A tyrosine on a loop was the landmark of our site, on a bulb-type lectin domain-containing protein from Polyangiaceae. Every structure and binding effect here was computed, and none was measured.

Our target: MRQTLCFAIAAAGLMSFASIAEAKDRLGPDEVLNKGDSLTSNNGVYSLVCQQDGNLVLYIKGGSRALWASRTDGKAITGCIMQGDGNLVLYAYSGRAVWATGTHGHPGAYLVVQDDGNVVIYSLEGKALWATGTHH

Our starting minibinder, 65 residues long: DEGWFELPGLSAEQEAKMMQTMLKILDQWIAQETDPEKKQQLENFRQRIERRQRQNPYYAEYLQQ

Predicted complex (target, then binder):
Amino acid sequence: MRQTLCFAIAAAGLMSFASIAEAKDRLGPDEVLNKGDSLTSNNGVYSLVCQQDGNLVLYIKGGSRALWASRTDGKAITGCIMQGDGNLVLYAYSGRAVWATGTHGHPGAYLVVQDDGNVVIYSLEGKALWATGTHH
Amino acid sequence: DEGWFELPGLSAEQEAKMMQTMLKILDQWIAQETDPEKKQQLENFRQRIERRQRQNPYYAEYLQQ
């Protein structure tokens, strides 16, 4: 059986676990969430997944139930990018935006998966620009 | 290009940084892509970003070093 060794090593080693313990709950300006990767709230309950099928999906309890989706499944996307202009964008291979939050014009904005289950884009000043509206 | 979101509100330096980051991301996507047609599409996408970056006075000045 082939192991996903990075996680197995993380369970055995503090340095590897420290990389995962910095659990990425957010995307800063110019950061990418590659296909297959996720952001996880600090409490571990909520995950926003940039899926291989082209959908961006917020799950509860590590993928047990979908709370929100971009509804872009079946689109061939390249990845999910928190752009430095404040827009969160899913690009097609052509360079067209398949889906976006439309939050351009806010340099320094960042995306957070929150412990209350909401996913929010905040301006550099801390103002909510966009949200999934999935808080509990 | 149609459907491409513009980069309003950034200084030339901020735009150059964002485009440089996008080029790095595209390099990774190109390297991982195994479908020749999709790989070519990514290379075309990268070329558009690179051309735009070369027209940025901050980045163009830097590239000639």
């Amino acid at each position: 059986m082939r192991q996903t060794l990075c996680f197995a090593i993380a369970a055995a080693g503090l340095m590897s676990f420290a990389s995962i313990a910095e659990a990425k709950d957010r995307l800063g300006p110019d950061e990418v969430l590659n296909k297959g990767d996720s952001l996880t709230s600090n409490n571990g309950v909520y995950s926003l997944v940039c899926q291989q099928d082209g959908n961006l999906v917020l799950y509860i309890k590590g993928g047990s139930r979908a709370l929100w989706a971009s509804r872009t499944d079946g689109k061939a996307i390249t990845g999910c990018i928190m752009q430095g202009d404040g827009n969160l964008v899913l690009y097609a291979y052509s360079g067209r935006a398949v889906w976006a939050t439309g939050t351009h014009g806010h340099p320094g904005a960042y995306l957070v998966v929150q412990d209350d289950g909401n996913v929010v884009i905040y301006s550099l000043e801390g103002k909510a620009l966009w949200a999934t509206g999935t808080h509990h | 290009d149609e459907g491409w979101f513009e980069l309003p509100g950034l200084s030339a330096e901020q735009e150059a940084k964002m485009m440089q980051t996008m080029l790095k991301i595209l390099d990774q996507w190109i390297a991982q892509e195994t479908d020749p047609e999709k790989k070519q599409q990514l290379e075309n996408f990268r070329q558009r970003i690179e051309r735009r970056q070369r027209q940025n006075p901050y980045y163009a000045e830097y590239l000639q070093q």

That tyrosine, target Tyr93, faced the binder's second helix, while the first helix lay across target Val32, Ile81 and Tyr91. Each round made replacements in the best binder so far, the parent sequence.

## Round 1

Glu2 to Gln with Phe45 to Tyr, versus the parent sequence: the variant was predicted to bind more weakly. In helix 2, the new tyrosine met target Ser94 instead of Tyr91, while loop position 2 lost a faint contact with target Arg96. Losing the aromatic pairing may have mattered.

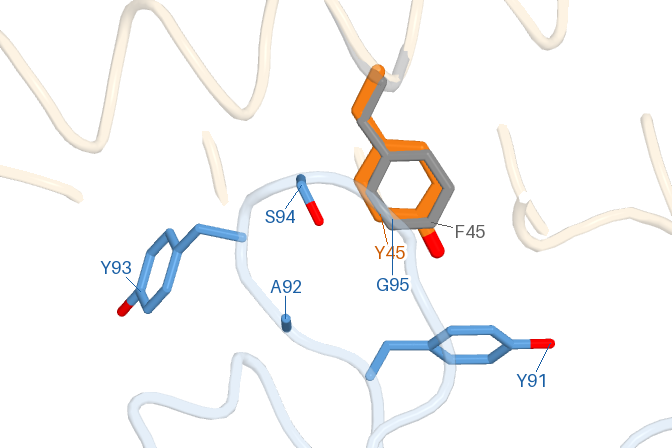
Phe45 to Tyr beside target Tyr91 to Gly95, with the old side chain gray, the new one orange and the target blue. The close-ups each come from a single predicted structure, whose polar contacts are dashed; a bond that most other predictions lack is treated as absent in the text.

## Round 2

Changing Phe5, Lys38 and Phe45 each to Leu made the binder no different in predicted affinity. Position 45 again lost target Tyr91, but loop residue Leu5 picked it up and formed a backbone hydrogen bond with target Gly95, perhaps compensating. Leu38 stayed against target Tyr93. The parent sequence stood.

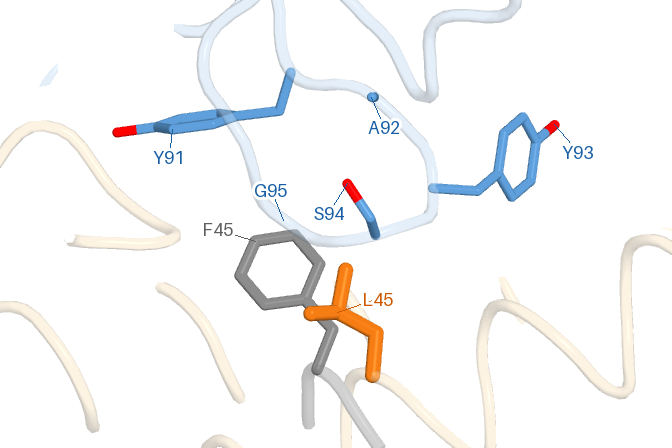
Phe45 to Leu beside target Tyr91 to Gly95.

## Round 3

Leu7 to Met, Lys38 to Ala and Phe45 to Val probably impaired binding, as modelled. Met7 only grazed the target, and Ala38 still met target Tyr93. The small valine fell short of target Tyr91, this time with no new contact to make up for it.

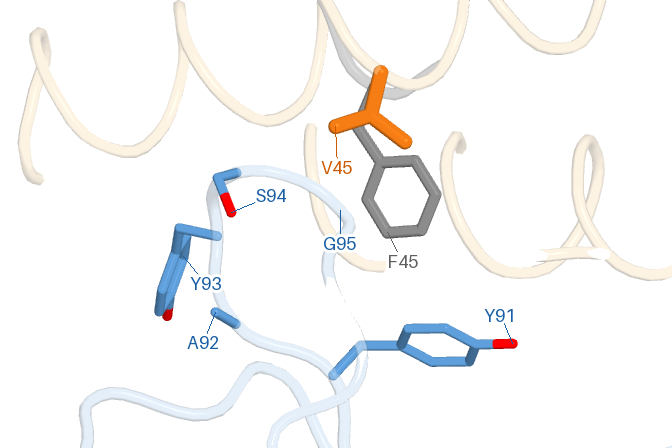
Phe45 to Val beside target Tyr91 to Gly95.

## Round 4

So, Glu33 to Ala, Leu42 to Ile and Arg48 to Glu versus the parent sequence: weaker predicted binding. Ile42 added target Thr78, but hydrogen bonds vanished from position 33 to target Tyr93 and from position 48 to the backbone of target Ser94. Those losses plausibly outweighed the extra packing.

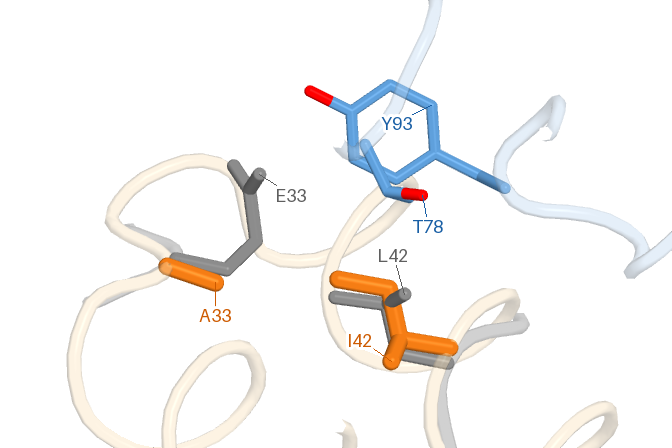
Leu42 to Ile and Glu33 to Ala near target Thr78 and Tyr93.

## Round 5

Trp29 to Leu with Glu33 to Met made the design bind worse in the prediction. The broad tryptophan ring in helix 1 had covered target Thr78, Gly79 and Ile81 and hydrogen-bonded to target Asn34. Leucine kept only Thr78. Met33 touched target Tyr93 without the former hydrogen bond, so either replacement could have contributed.

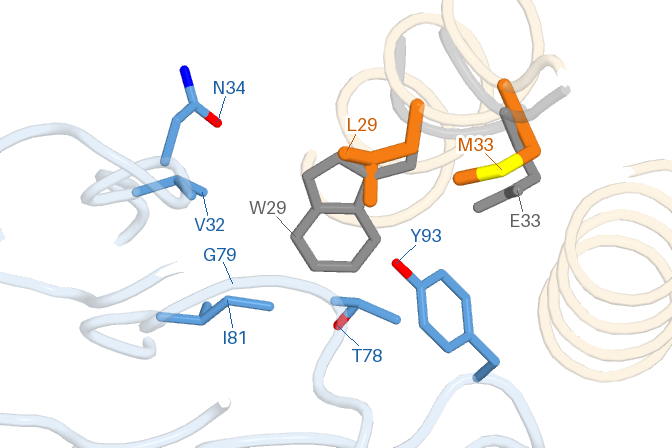
Trp29 to Leu and Glu33 to Met near target Asn34, Thr78, Ile81 and Tyr93.

## Round 6

Thr21 to Ala with Gln41 to Glu was predicted to improve binding, and this became the parent sequence. Position 21, in helix 1, still met target Asp30, and position 41, in helix 2, still met target Tyr93. The contacts did not explain the gain, though alanine's preference for helices may have helped.

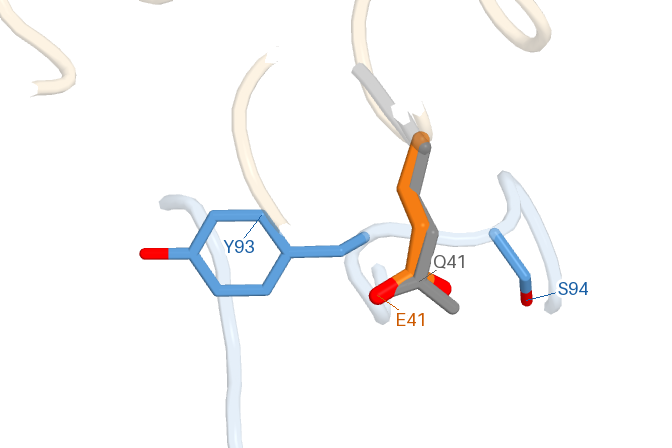
Gln41 to Glu beside target Tyr93 and Ser94.

## Round 7

Phe45 to Ser with Arg48 to Val, against the new parent sequence: far weaker predicted binding. The variant could not be placed reliably on the target. It lacked both the ring that had covered target Tyr91, Ser94 and Gly95 and the arginine that had bonded to Ser94, which likely unseated helix 2.

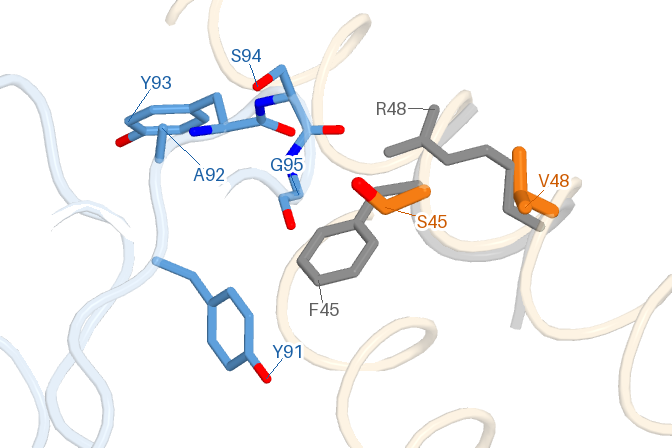
Phe45 to Ser and Arg48 to Val, overlaid on the earlier pose, near target Tyr91 to Gly95.

## Round 8

Trp4 to Met, Gln14 to Ile and Leu42 to Lys made computed binding far worse, and the binder's position became uncertain. Previously, Trp4 had made a backbone hydrogen bond with target Tyr91, Gln14 had touched target Pro107, and Leu42 had nestled against target Thr78 and Tyr93. Putting a charge in that leucine's place was one plausible cause.

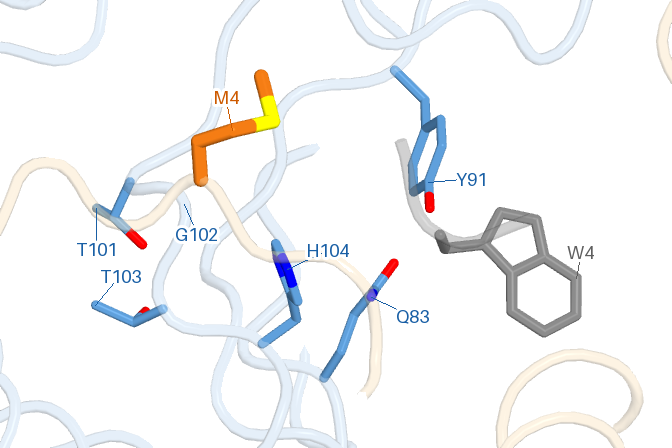
Trp4 to Met, overlaid on the earlier pose, near target Gln83, Tyr91 and His104.

## Round 9

Gln14 to Arg, Glu33 to Gly and Leu42 to Ile were expected to impair binding severely. Positions 14 and 42 kept their partners, but Gly33 lost the hydrogen bond to target Tyr93. Glycine may also have loosened the loop between the helices, since the contacts hardly explained so large a drop.

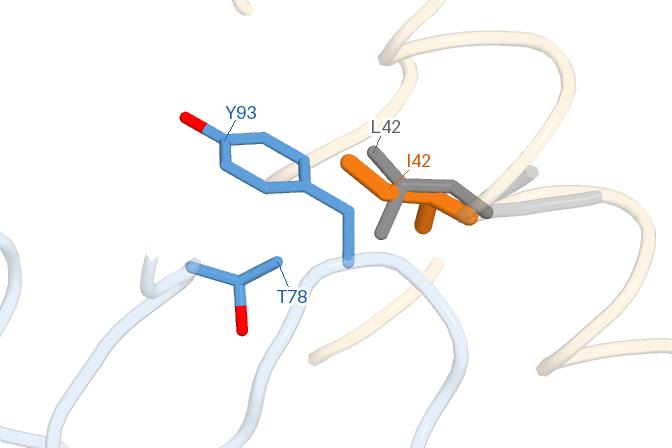
Leu42 to Ile beside target Thr78 and Tyr93.

## Round 10

So, Trp29 to Leu with Glu33 to Ile versus the parent sequence: about the same predicted binding, and neither was kept. Leu29 again reached only target Thr78, while Ile33 rested against target Tyr93. Other contacts shifted, with binder Met22 trading target Tyr91 for Gln83. Evidently, losing the tryptophan could be tolerated in some settings.

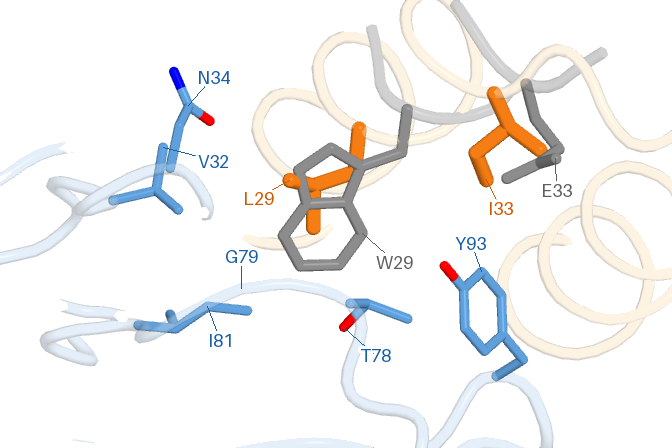
Trp29 to Leu and Glu33 to Ile near target Asn34, Thr78, Ile81 and Tyr93.

## Round 11

Gln20 to Ser with Lys38 to Arg left the design binding much as before in the model, so the parent sequence stayed. Position 20 had no lasting contact either way. Arg38, in helix 2, preserved the packing against target Tyr93 but brought its positive charge near target Lys35.

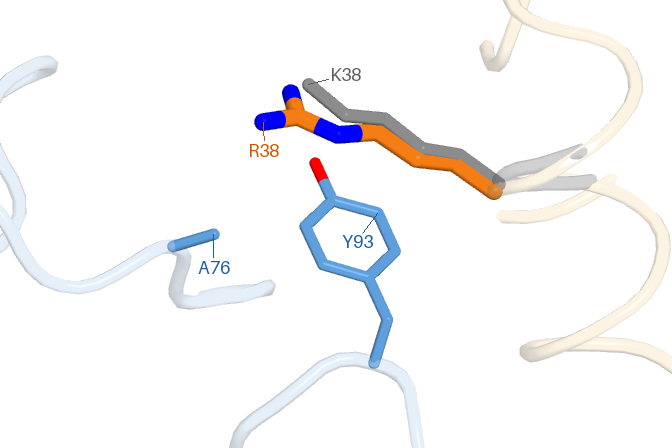
Lys38 to Arg near target Ala76 and Tyr93.

## Round 12

Ile25 to Tyr, Glu33 to Asp and Phe45 to Met greatly impaired predicted binding, and no dependable arrangement of the complex emerged. Ile25, in helix 1, had fitted against target Val32 and Ile81, where tyrosine may have been too bulky. Removing the ring at position 45 or shortening position 33 could also have hurt.

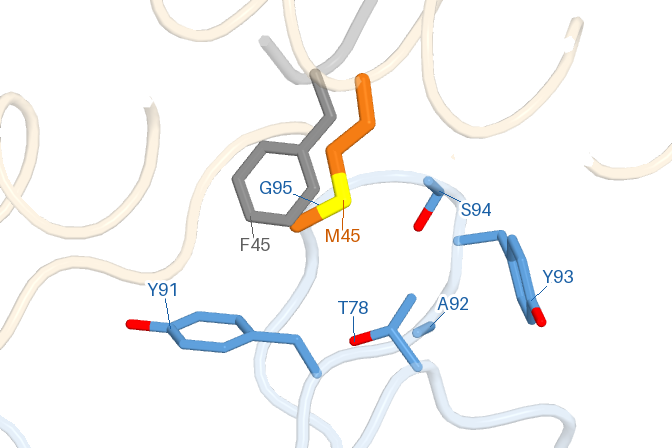
Phe45 to Met near target Thr78 and Tyr91 to Gly95.

## Round 13

Glu2 to Ile, Ala21 to Pro and Glu33 to Asp, versus the parent sequence: weaker computed binding. Ile2 brushed target Ala97, and Asp33 retained the hydrogen bond to target Tyr93. Pro21 still met target Asp30, but nearby binder Met18 lost target Gly84, suggesting that proline disturbed helix 1.

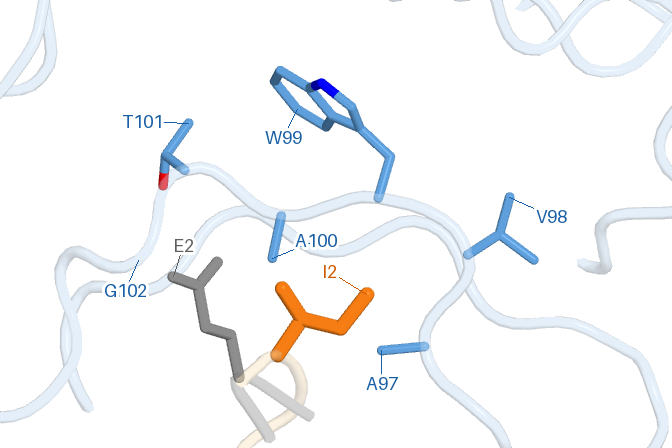
Glu2 to Ile near target Ala97 to Gly102.

## Round 14

Glu6 to Thr with Leu10 to Arg left modelled binding about the same, and neither loop replacement was retained. Position 6 still lacked a stable partner. Arg10 formed a salt bridge with target Asp85 but gave up target Pro107, possibly an even trade.

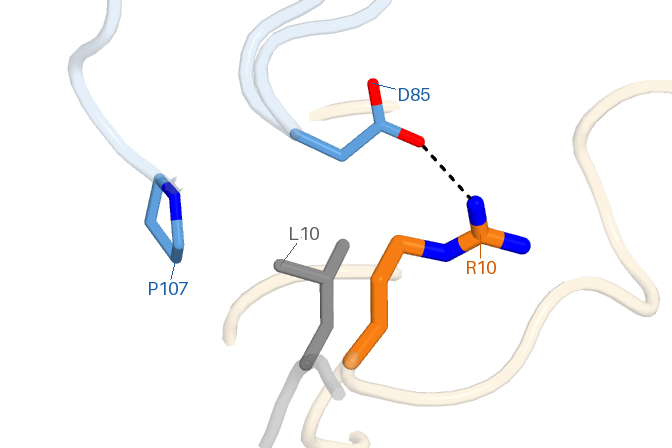
Leu10 to Arg beside target Asp85 and Pro107.

## Round 15

Trp4 to Arg, Lys38 to Arg and Glu61 to Lys probably improved binding, by the prediction, and all three entered the parent sequence. Arg38 now hydrogen-bonded to target Tyr93 in place of binder Glu33, despite nearby target Lys35. Position 4 lost its bond to target Tyr91, and position 61, in helix 3, remained without a regular contact. Since Arg38 had brought no gain in round 11, it could not take sole credit.

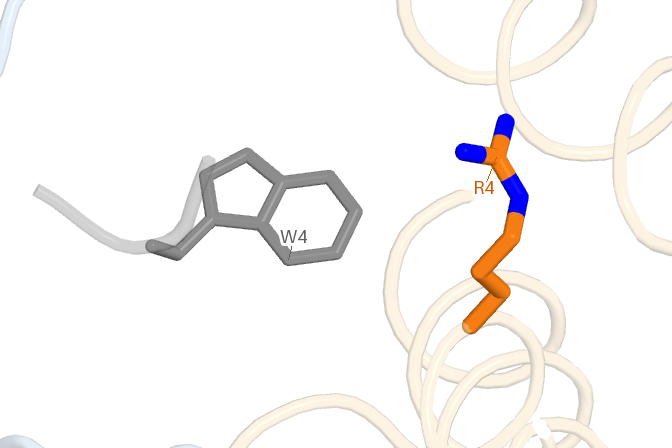
Trp4 to Arg, with the old binder overlaid on the new pose and no target residue near enough to draw.

## Round 16

Glu2 to Asp with Pro8 to Arg, against that parent sequence: essentially equal predicted binding, so neither was adopted. In the loop, Asp2 made no persistent contact, and Arg8 skimmed target His104 as well as Gly105, which proline had grazed. Binder Glu33 regained its bond to target Tyr93 without evident benefit.

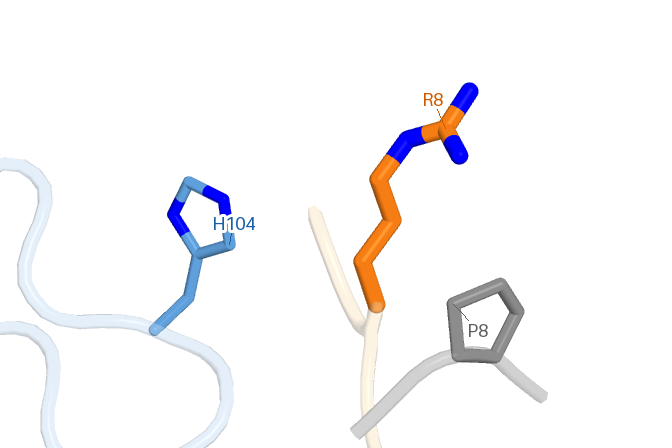
Pro8 to Arg near target His104, with the old binder overlaid on the new pose.

## What the predictions favored

The best design came from round 15 and was predicted to bind far better than the start. It carried Trp4 to Arg, Thr21 to Ala, Lys38 to Arg, Gln41 to Glu and Glu61 to Lys.

Its sequence: DEGRFELPGLSAEQEAKMMQAMLKILDQWIAQETDPERKQELENFRQRIERRQRQNPYYAKYLQQ

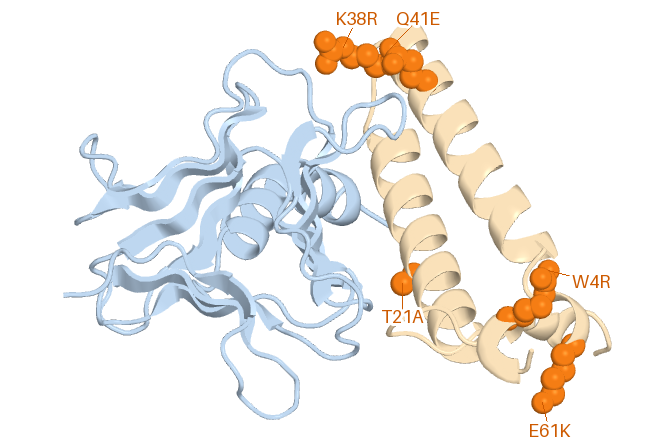
The final complex, with the target pale blue, the binder pale orange and side chains that differ from the start as orange spheres.

Because replacements always came in groups, the preferences at single positions remained inferences. On binder helix 1, the predictions favored hydrophobic Met22, Ile25 and Trp29 over the target patch around Ile81, with Met18 beside target Gly84 and Asp85 and a small Ala21 beside target Asp30. On helix 2, they favored surrounding target Tyr93 with nonpolar Leu42 and the long polar chains of Arg38 and Glu41. They also favored Phe45 for aromatic contact with target Tyr91, and Arg48 as a hydrogen-bond donor to the backbone of target Ser94.

They generally disfavored designs with a small residue at binder position 45, a charge at 42, a bulky ring at 25, proline at 21 or glycine at 33, and those that gave up the arginine at 48.